# Shaping a minibinder against 4-carboxymuconolactone decarboxylase

The target is 4-carboxymuconolactone decarboxylase from Alphaproteobacteria.

Target sequence: MTDRLETGRAILRQTMGDEYYEARASGRNDFNGHYRDLIDGYCFGEGWAGGPLTPRDCSLLVITMLATTGRVPELRAHLRGALNNGCTPEEIRHAMTMVGIYAGIPAGVEGFRSAEIVLAEID

Starting binder: ESRLKKEARLFRLALRMVRASNEARKNGEGEGPAARALSDEELEFLRLNFTDEEVEEAIREVEEQLW

Here is the predicted structure of the unmutated complex.
């Protein structure tokens, strides 16, 4: 039934935080609702929940892929998620450095720019 | 306070404004007065540090992230 969906929503809230989760939920409508259910249930409820990588490990993978593909809004959301899941600023710096090496300097620059913005939020 | 820290605070205020606007719209309260989600001190912070255009951009950036 919706066990995967409920699991995914719990993981999404844990990763992104209550404030983000509630603001996101407020934007649900008839047009986007099915796709949001796919995100919650499949991405989080199966992908993030499936192990053996921890949520912390998953966050590091996700920010590297988002930086590599230039998905800046999603990158910034998931950089906050990485911090919430226990990644350190130093680990995020290292991950974005590796993006610059393997995916190109401009992708790494955007990774650093986005990380600086997000890290300013926790000071 | 650095500009980056001011922008981080703007982002958090924008999250609250977007939520308030969405909830008001769903409740039939029109387009939603996003500013009503904020205290007088928070509104003054925005007036002192950002143009209306910068605040509107922050709202759009928040909306892009809420998927």
């Amino acid at each position: 039934m919706t066990d995967r969906l409920e699991t995914g929503r719990a993981i999404l809230r844990q990763t992104m935080g209550d404030e983000y989760y509630e603001a996101r939920a407020s934007g649900r409508n008839d047009f986007n609702g099915h796709y949001r259910d796919l995100i919650d249930g499949y991405c989080f409820g199966e992908g993030w929940a499936g192990g053996p990588l921890t949520p912390r490990d998953c966050s590091l993978l996700v920010i590297t892929m988002l930086a590599t593909t230039g998905r800046v809004p999603e990158l910034r959301a998931h950089l906050r998620g990485a911090l919430n899941n226990g990644c350190t600023p130093e680990e995020i710096r290292h991950a974005m450095t590796m993006v610059g090496i393997y995916a190109g300097i401009p992708a790494g620059v955007e990774g650093f720019r986005s990380a600086e913005i997000v890290l300013a939020e926790i000071d | 306070e650095s500009r980056l820290k001011k922008e981080a605070r703007l982002f958090r205020l924008a999250l609250r404004m977007v939520r308030a606007s969405n909830e008001a719209r769903k409740n039939g309260e029109g387009e939603g007065p996003a500013a009503r989600a904020l205290s007088d001190e928070e509104l003054e912070f925005l007036r002192l540090n950002f143009t209306d255009e910068e605040v509107e951009e922050a709202i759009r950036e928040v909306e892009e992230q809420l998927w």

All structures and binding outcomes here are computed predictions, untested by experiment.

## Helix 1 and the C-terminal tail

The first variant combines N22T and L66Y. Binder N22 hydrogen-bonds to target S26, while L66 rests against target Y20, A23 and R24 and bonds to R36 through its backbone. This form is predicted to grip the target far less tightly. No reliable pose emerges, so contacts cannot explain the loss, and the starting binder remains the parent sequence.

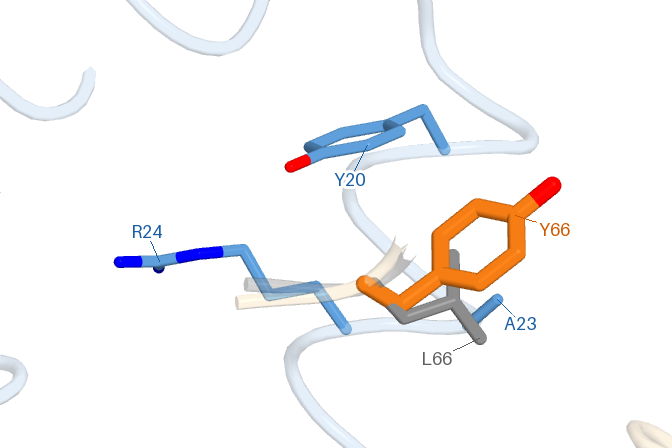
L66Y is shown with the old side chain in gray, the new one in orange and target Y20, A23 and R24 in blue. The close-ups each come from a single predicted structure, whose polar contacts are dashed; the text follows the consensus of the predictions, so the two can differ.

Next come E64K and Q65M in helix 3. Both original residues touch target P73, and Q65 also hydrogen-bonds to target R80 and Y20. The predicted outcome is a wash, and neither is kept. K64 only grazes target E74, while M65 trades the R80 bond for wider packing on target Y20, E74 and A77, so gains and losses may cancel.

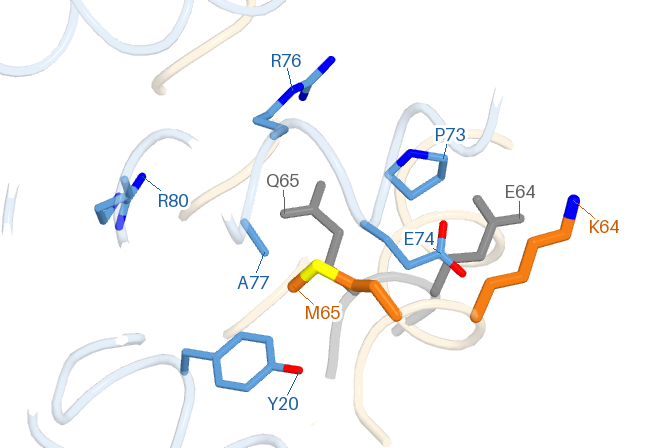
Q65M and E64K near target Y20, P73, E74, A77 and R80.

N22S and K26I replace the binder's hydrogen-bond partners for target S26, with K26 also reaching the backbone of target R28. With these introduced, predicted affinity falls. S22 touches S26 without bonding and I26 finds no lasting contact, suggesting that the lost polar links matter.

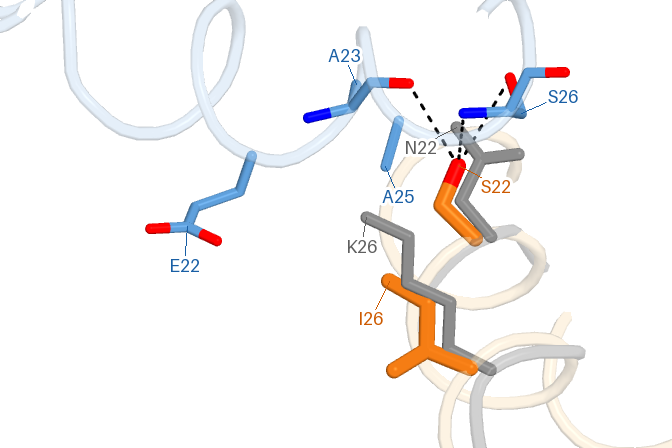
N22S and K26I near target E22, A23 and S26, with the old binder overlaid on the new pose.

R19M and K26E alter that same lysine and an arginine lying against target E22 and A23. Binding would probably be compromised. M19 keeps both neighbors, but E26 disengages, plausibly because glutamate cannot donate hydrogen bonds to backbone carbonyls.

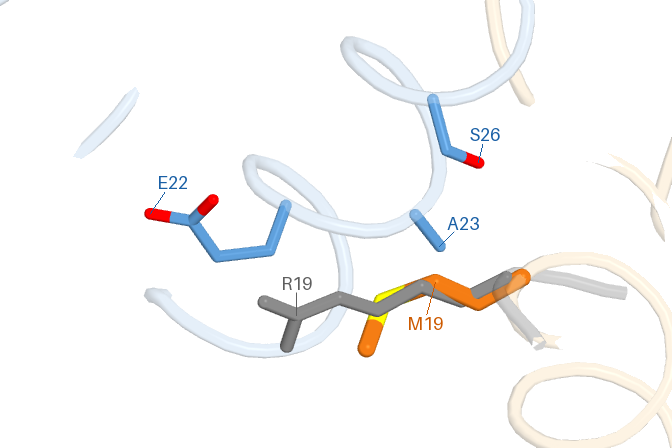
R19M beside target E22, A23 and S26.

K5H changes a lysine bonded to the backbone of target D123, and L66Y again replaces the leucine on target Y20, A23 and R24. This form is predicted to hold less tightly. H5 still bonds to D123, but Y66 loses target R24 and R36, and binder K26 releases target R28. The aromatic ring may be too bulky for the leucine's site.

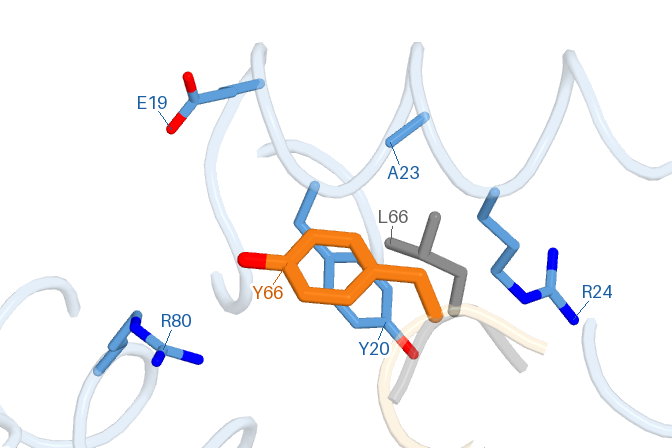
L66Y among target Y20, A23 and R24.

F11Y and R19F alter residues that lean on target R80 and on target E22 and A23, respectively. The computed result is about even, leaving the parent sequence unchanged. Y11 adds a hydrogen bond to R80 and F19 reaches target S26, perhaps offset by binder K26 losing its bond to target R28.

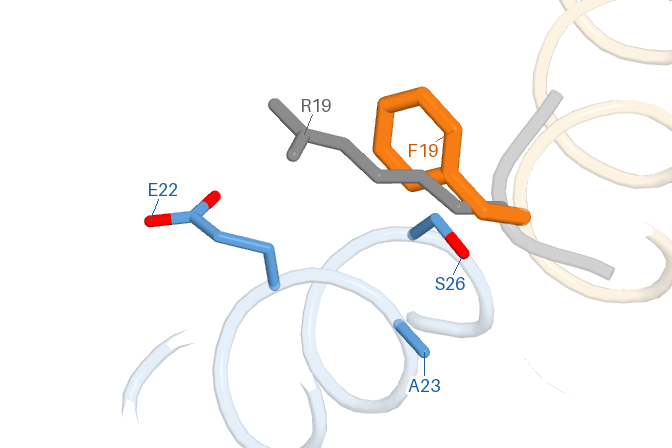
R19F beside target E22, A23 and S26.

K26Q and Q65D change the lysine bonded to target S26 and R28 and the glutamine bonded to target R80. Modelled affinity falls. Q26 preserves the backbone bonds, whereas D65 loses R80. Aspartate may be too short, and its charge may sit poorly near target E74.

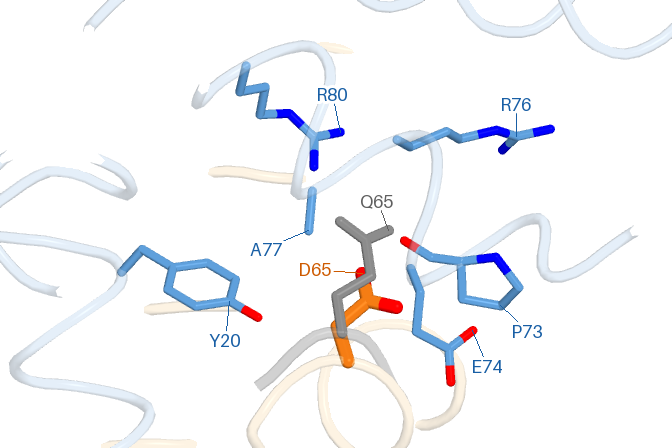
Q65D near target Y20, P73, E74 and R80.

K5M replaces the lysine holding target D123, and V18Q a valine that just brushes target S26. Binding would probably suffer. Q18 remains marginal, while M5 only skims target A120 and D123. Methionine's inability to replace the lysine's hydrogen bond is a likely cause.

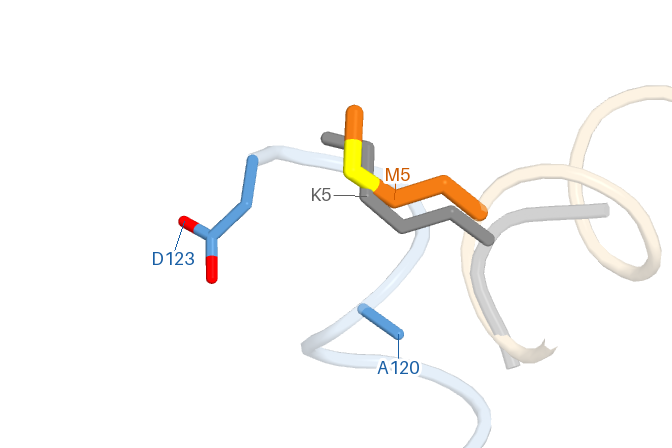
K5M beside target A120 and D123.

## Around target R80 and I117

F11Y is now paired with Q65L. Both original residues meet target R80, and Q65 also contacts target Y20 and P73. This form is predicted to grip more tightly and becomes the parent sequence. Y11 hydrogen-bonds to R80, while L65 settles against target Y20, E74 and A77. Tyrosine may take over the polar role as leucine covers nonpolar surface, although neither mutation is tested alone.

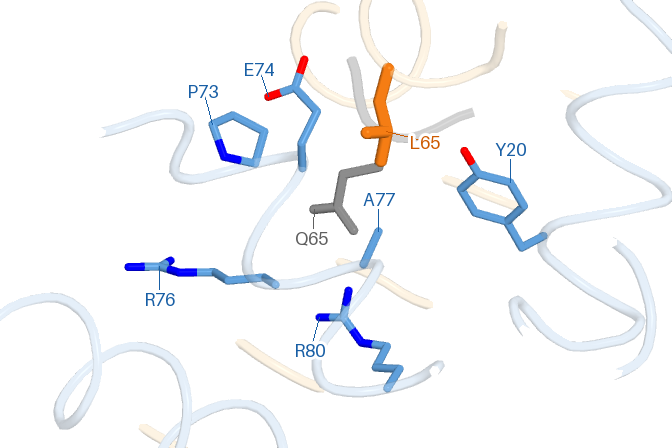
Q65L among target Y20, E74, A77 and R80.

L4P changes a leucine on target E116 and I117, and R19H the arginine on target E22 and A23. The predicted outcome is a gain, and both are carried forward. P4 retains I117, binder E7 joins it there, and H19 adds target S26, although binder K26 loses target R28. Proline is often tolerated near a helix's start, and the pair may seat helix 1 better.

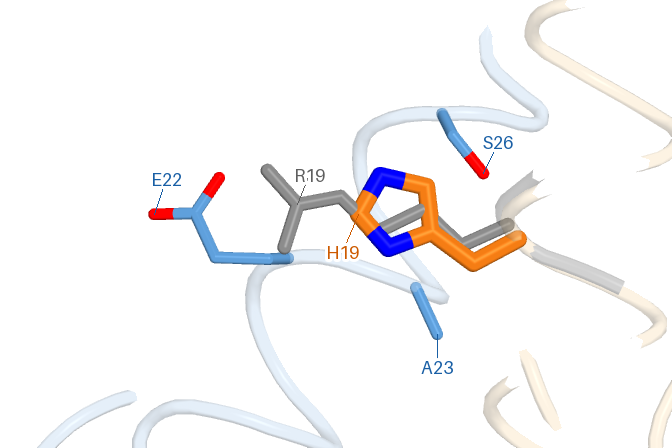
R19H beside target E22, A23 and S26.

A8N and Y11G replace residues resting on target E121 and R80, respectively. Predicted affinity falls sharply. N8 adds target I117, but G11 makes no stable contact and binder H19 slips off target S26. Glycine is the likelier culprit, since it removes the ring against R80 and tends to destabilize helices.

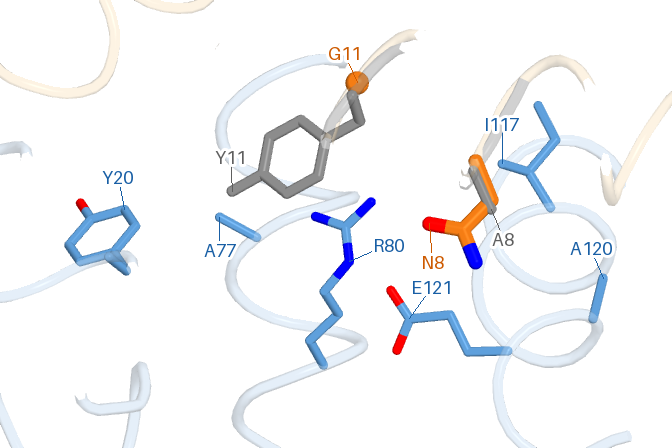
A8N and Y11G near target R80, I117 and E121.

## The interface rim and neighboring contacts

R16Q and E23R change residues that merely graze target E19 and S26, respectively. Binding would probably be weakened. Q16 stays peripheral and R23 has no steady partner. Elsewhere, binder K5 loses packing on target D123 while binder K26 and L65 gain hydrogen bonds, so the contacts offer no clear explanation.

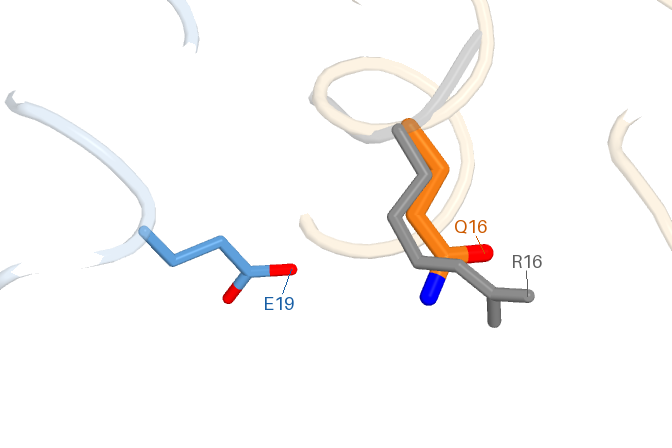
R16Q beside target E19.

E61D shortens a residue touching target P73, and L66I reshapes the leucine on target Y20, A23 and R24. This form is expected to grip less tightly. Those contacts survive, but I66 lacks the backbone bond to target R36, and binder E64 approaches the like-charged target E74. Either change could contribute.

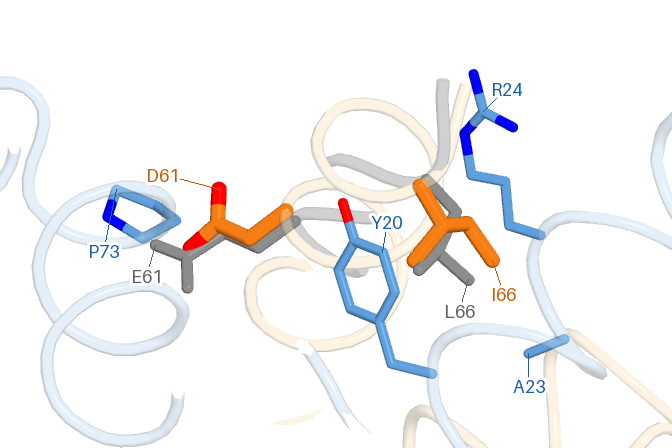
L66I and E61D with target Y20, A23, R24 and P73.

S21Q changes a serine with no regular target contact, while L65Q reverts the leucine lying on target Y20, E74 and A77. Against the parent sequence, the computed outcome is a loss. Q21 stays unengaged, Q65 hydrogen-bonds to target Y20 and P73, and binder R12 loses a salt bridge to target E19. The added hydrogen bonds apparently do not repay the loss of that bridge and leucine's nonpolar packing.

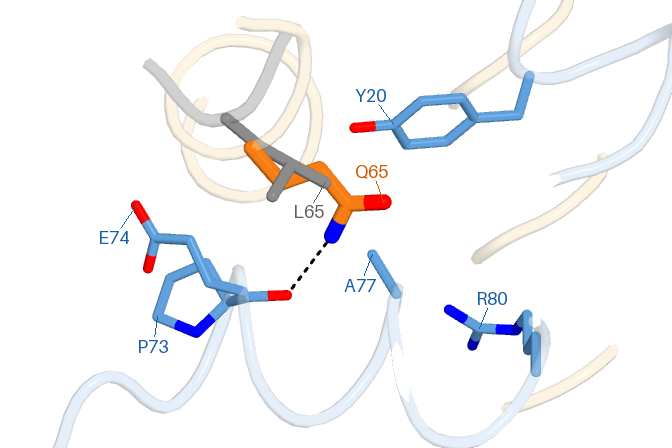
L65Q among target Y20, P73, E74 and A77.

A8N returns alongside R16K, replacing the alanine on target E121 and the arginine skimming target E19. Predicted affinity rises, and this variant becomes the parent sequence. N8 hydrogen-bonds to target R80 and the backbone of target I117, and binder L15 gains target A23. K16 has no steady contact, so the asparagine's bridge between target helices is the likelier benefit, this time with binder Y11 intact.

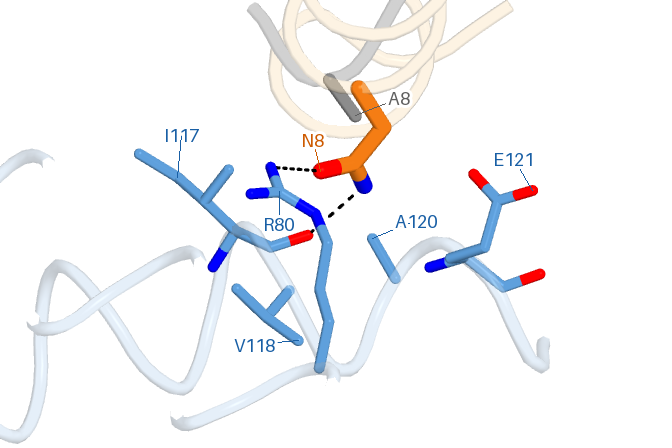
A8N among target R80, I117 and E121.

N8A reverts that bridging asparagine, and S21E changes the unengaged serine. Binding would probably be compromised. A8 touches only target E121, binder E21 finds no partner, and binder L15 loses target A23. This supports a role for asparagine, although the added charge may also matter.

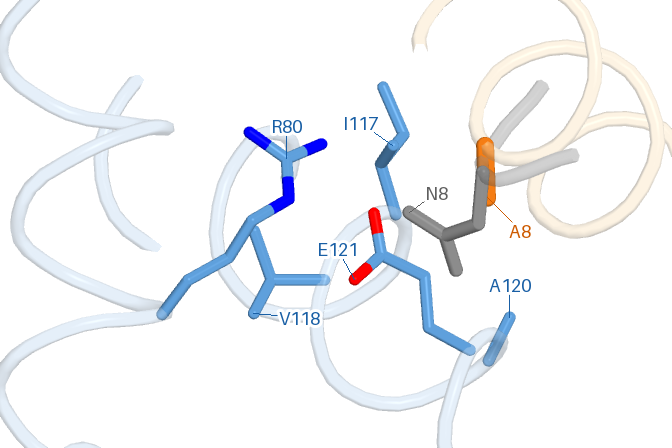
N8A among target R80, I117 and E121.

## The whole interface

The best design carries L4P, A8N, F11Y, R16K, R19H and Q65L. Its interface is modelled with confidence, and it is predicted to bind far better than the starting binder.

Final sequence: ESRPKKENRLYRLALKMVHASNEARKNGEGEGPAARALSDEELEFLRLNFTDEEVEEAIREVEELLW

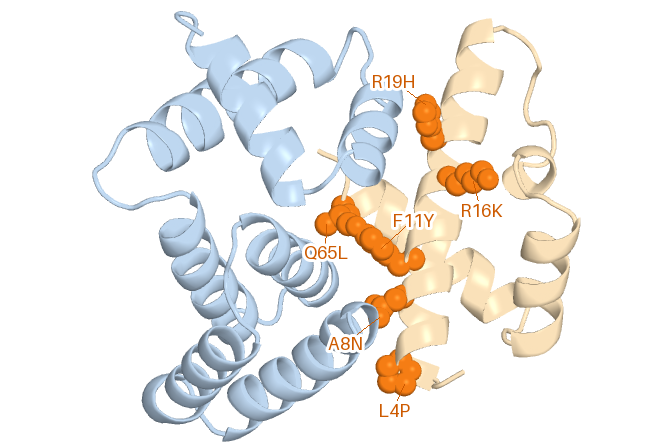
The final complex has the target in pale blue, the binder in pale orange and the mutated side chains as orange spheres.

Along binder helix 1, the predictions favor asparagine at position 8 to link target R80 and I117, and an aromatic ring at 11 to lie against R80. They also favor hydrogen-bonding side chains at 5 and 22, lysine for target D123 and asparagine for target S26, along with proline at 4 paired with histidine at 19. At the binder's other end, they favor leucines at 65 and 66 around target Y20, while the unvaried W67 rests on target N32 and Y35.

The predictions argue against glycine at binder position 11, aspartate at 65, tyrosine or isoleucine at 66, and side chains at 5 or 26 that cannot donate hydrogen bonds. Because every variant changes two residues, each preference for a single position remains an inference.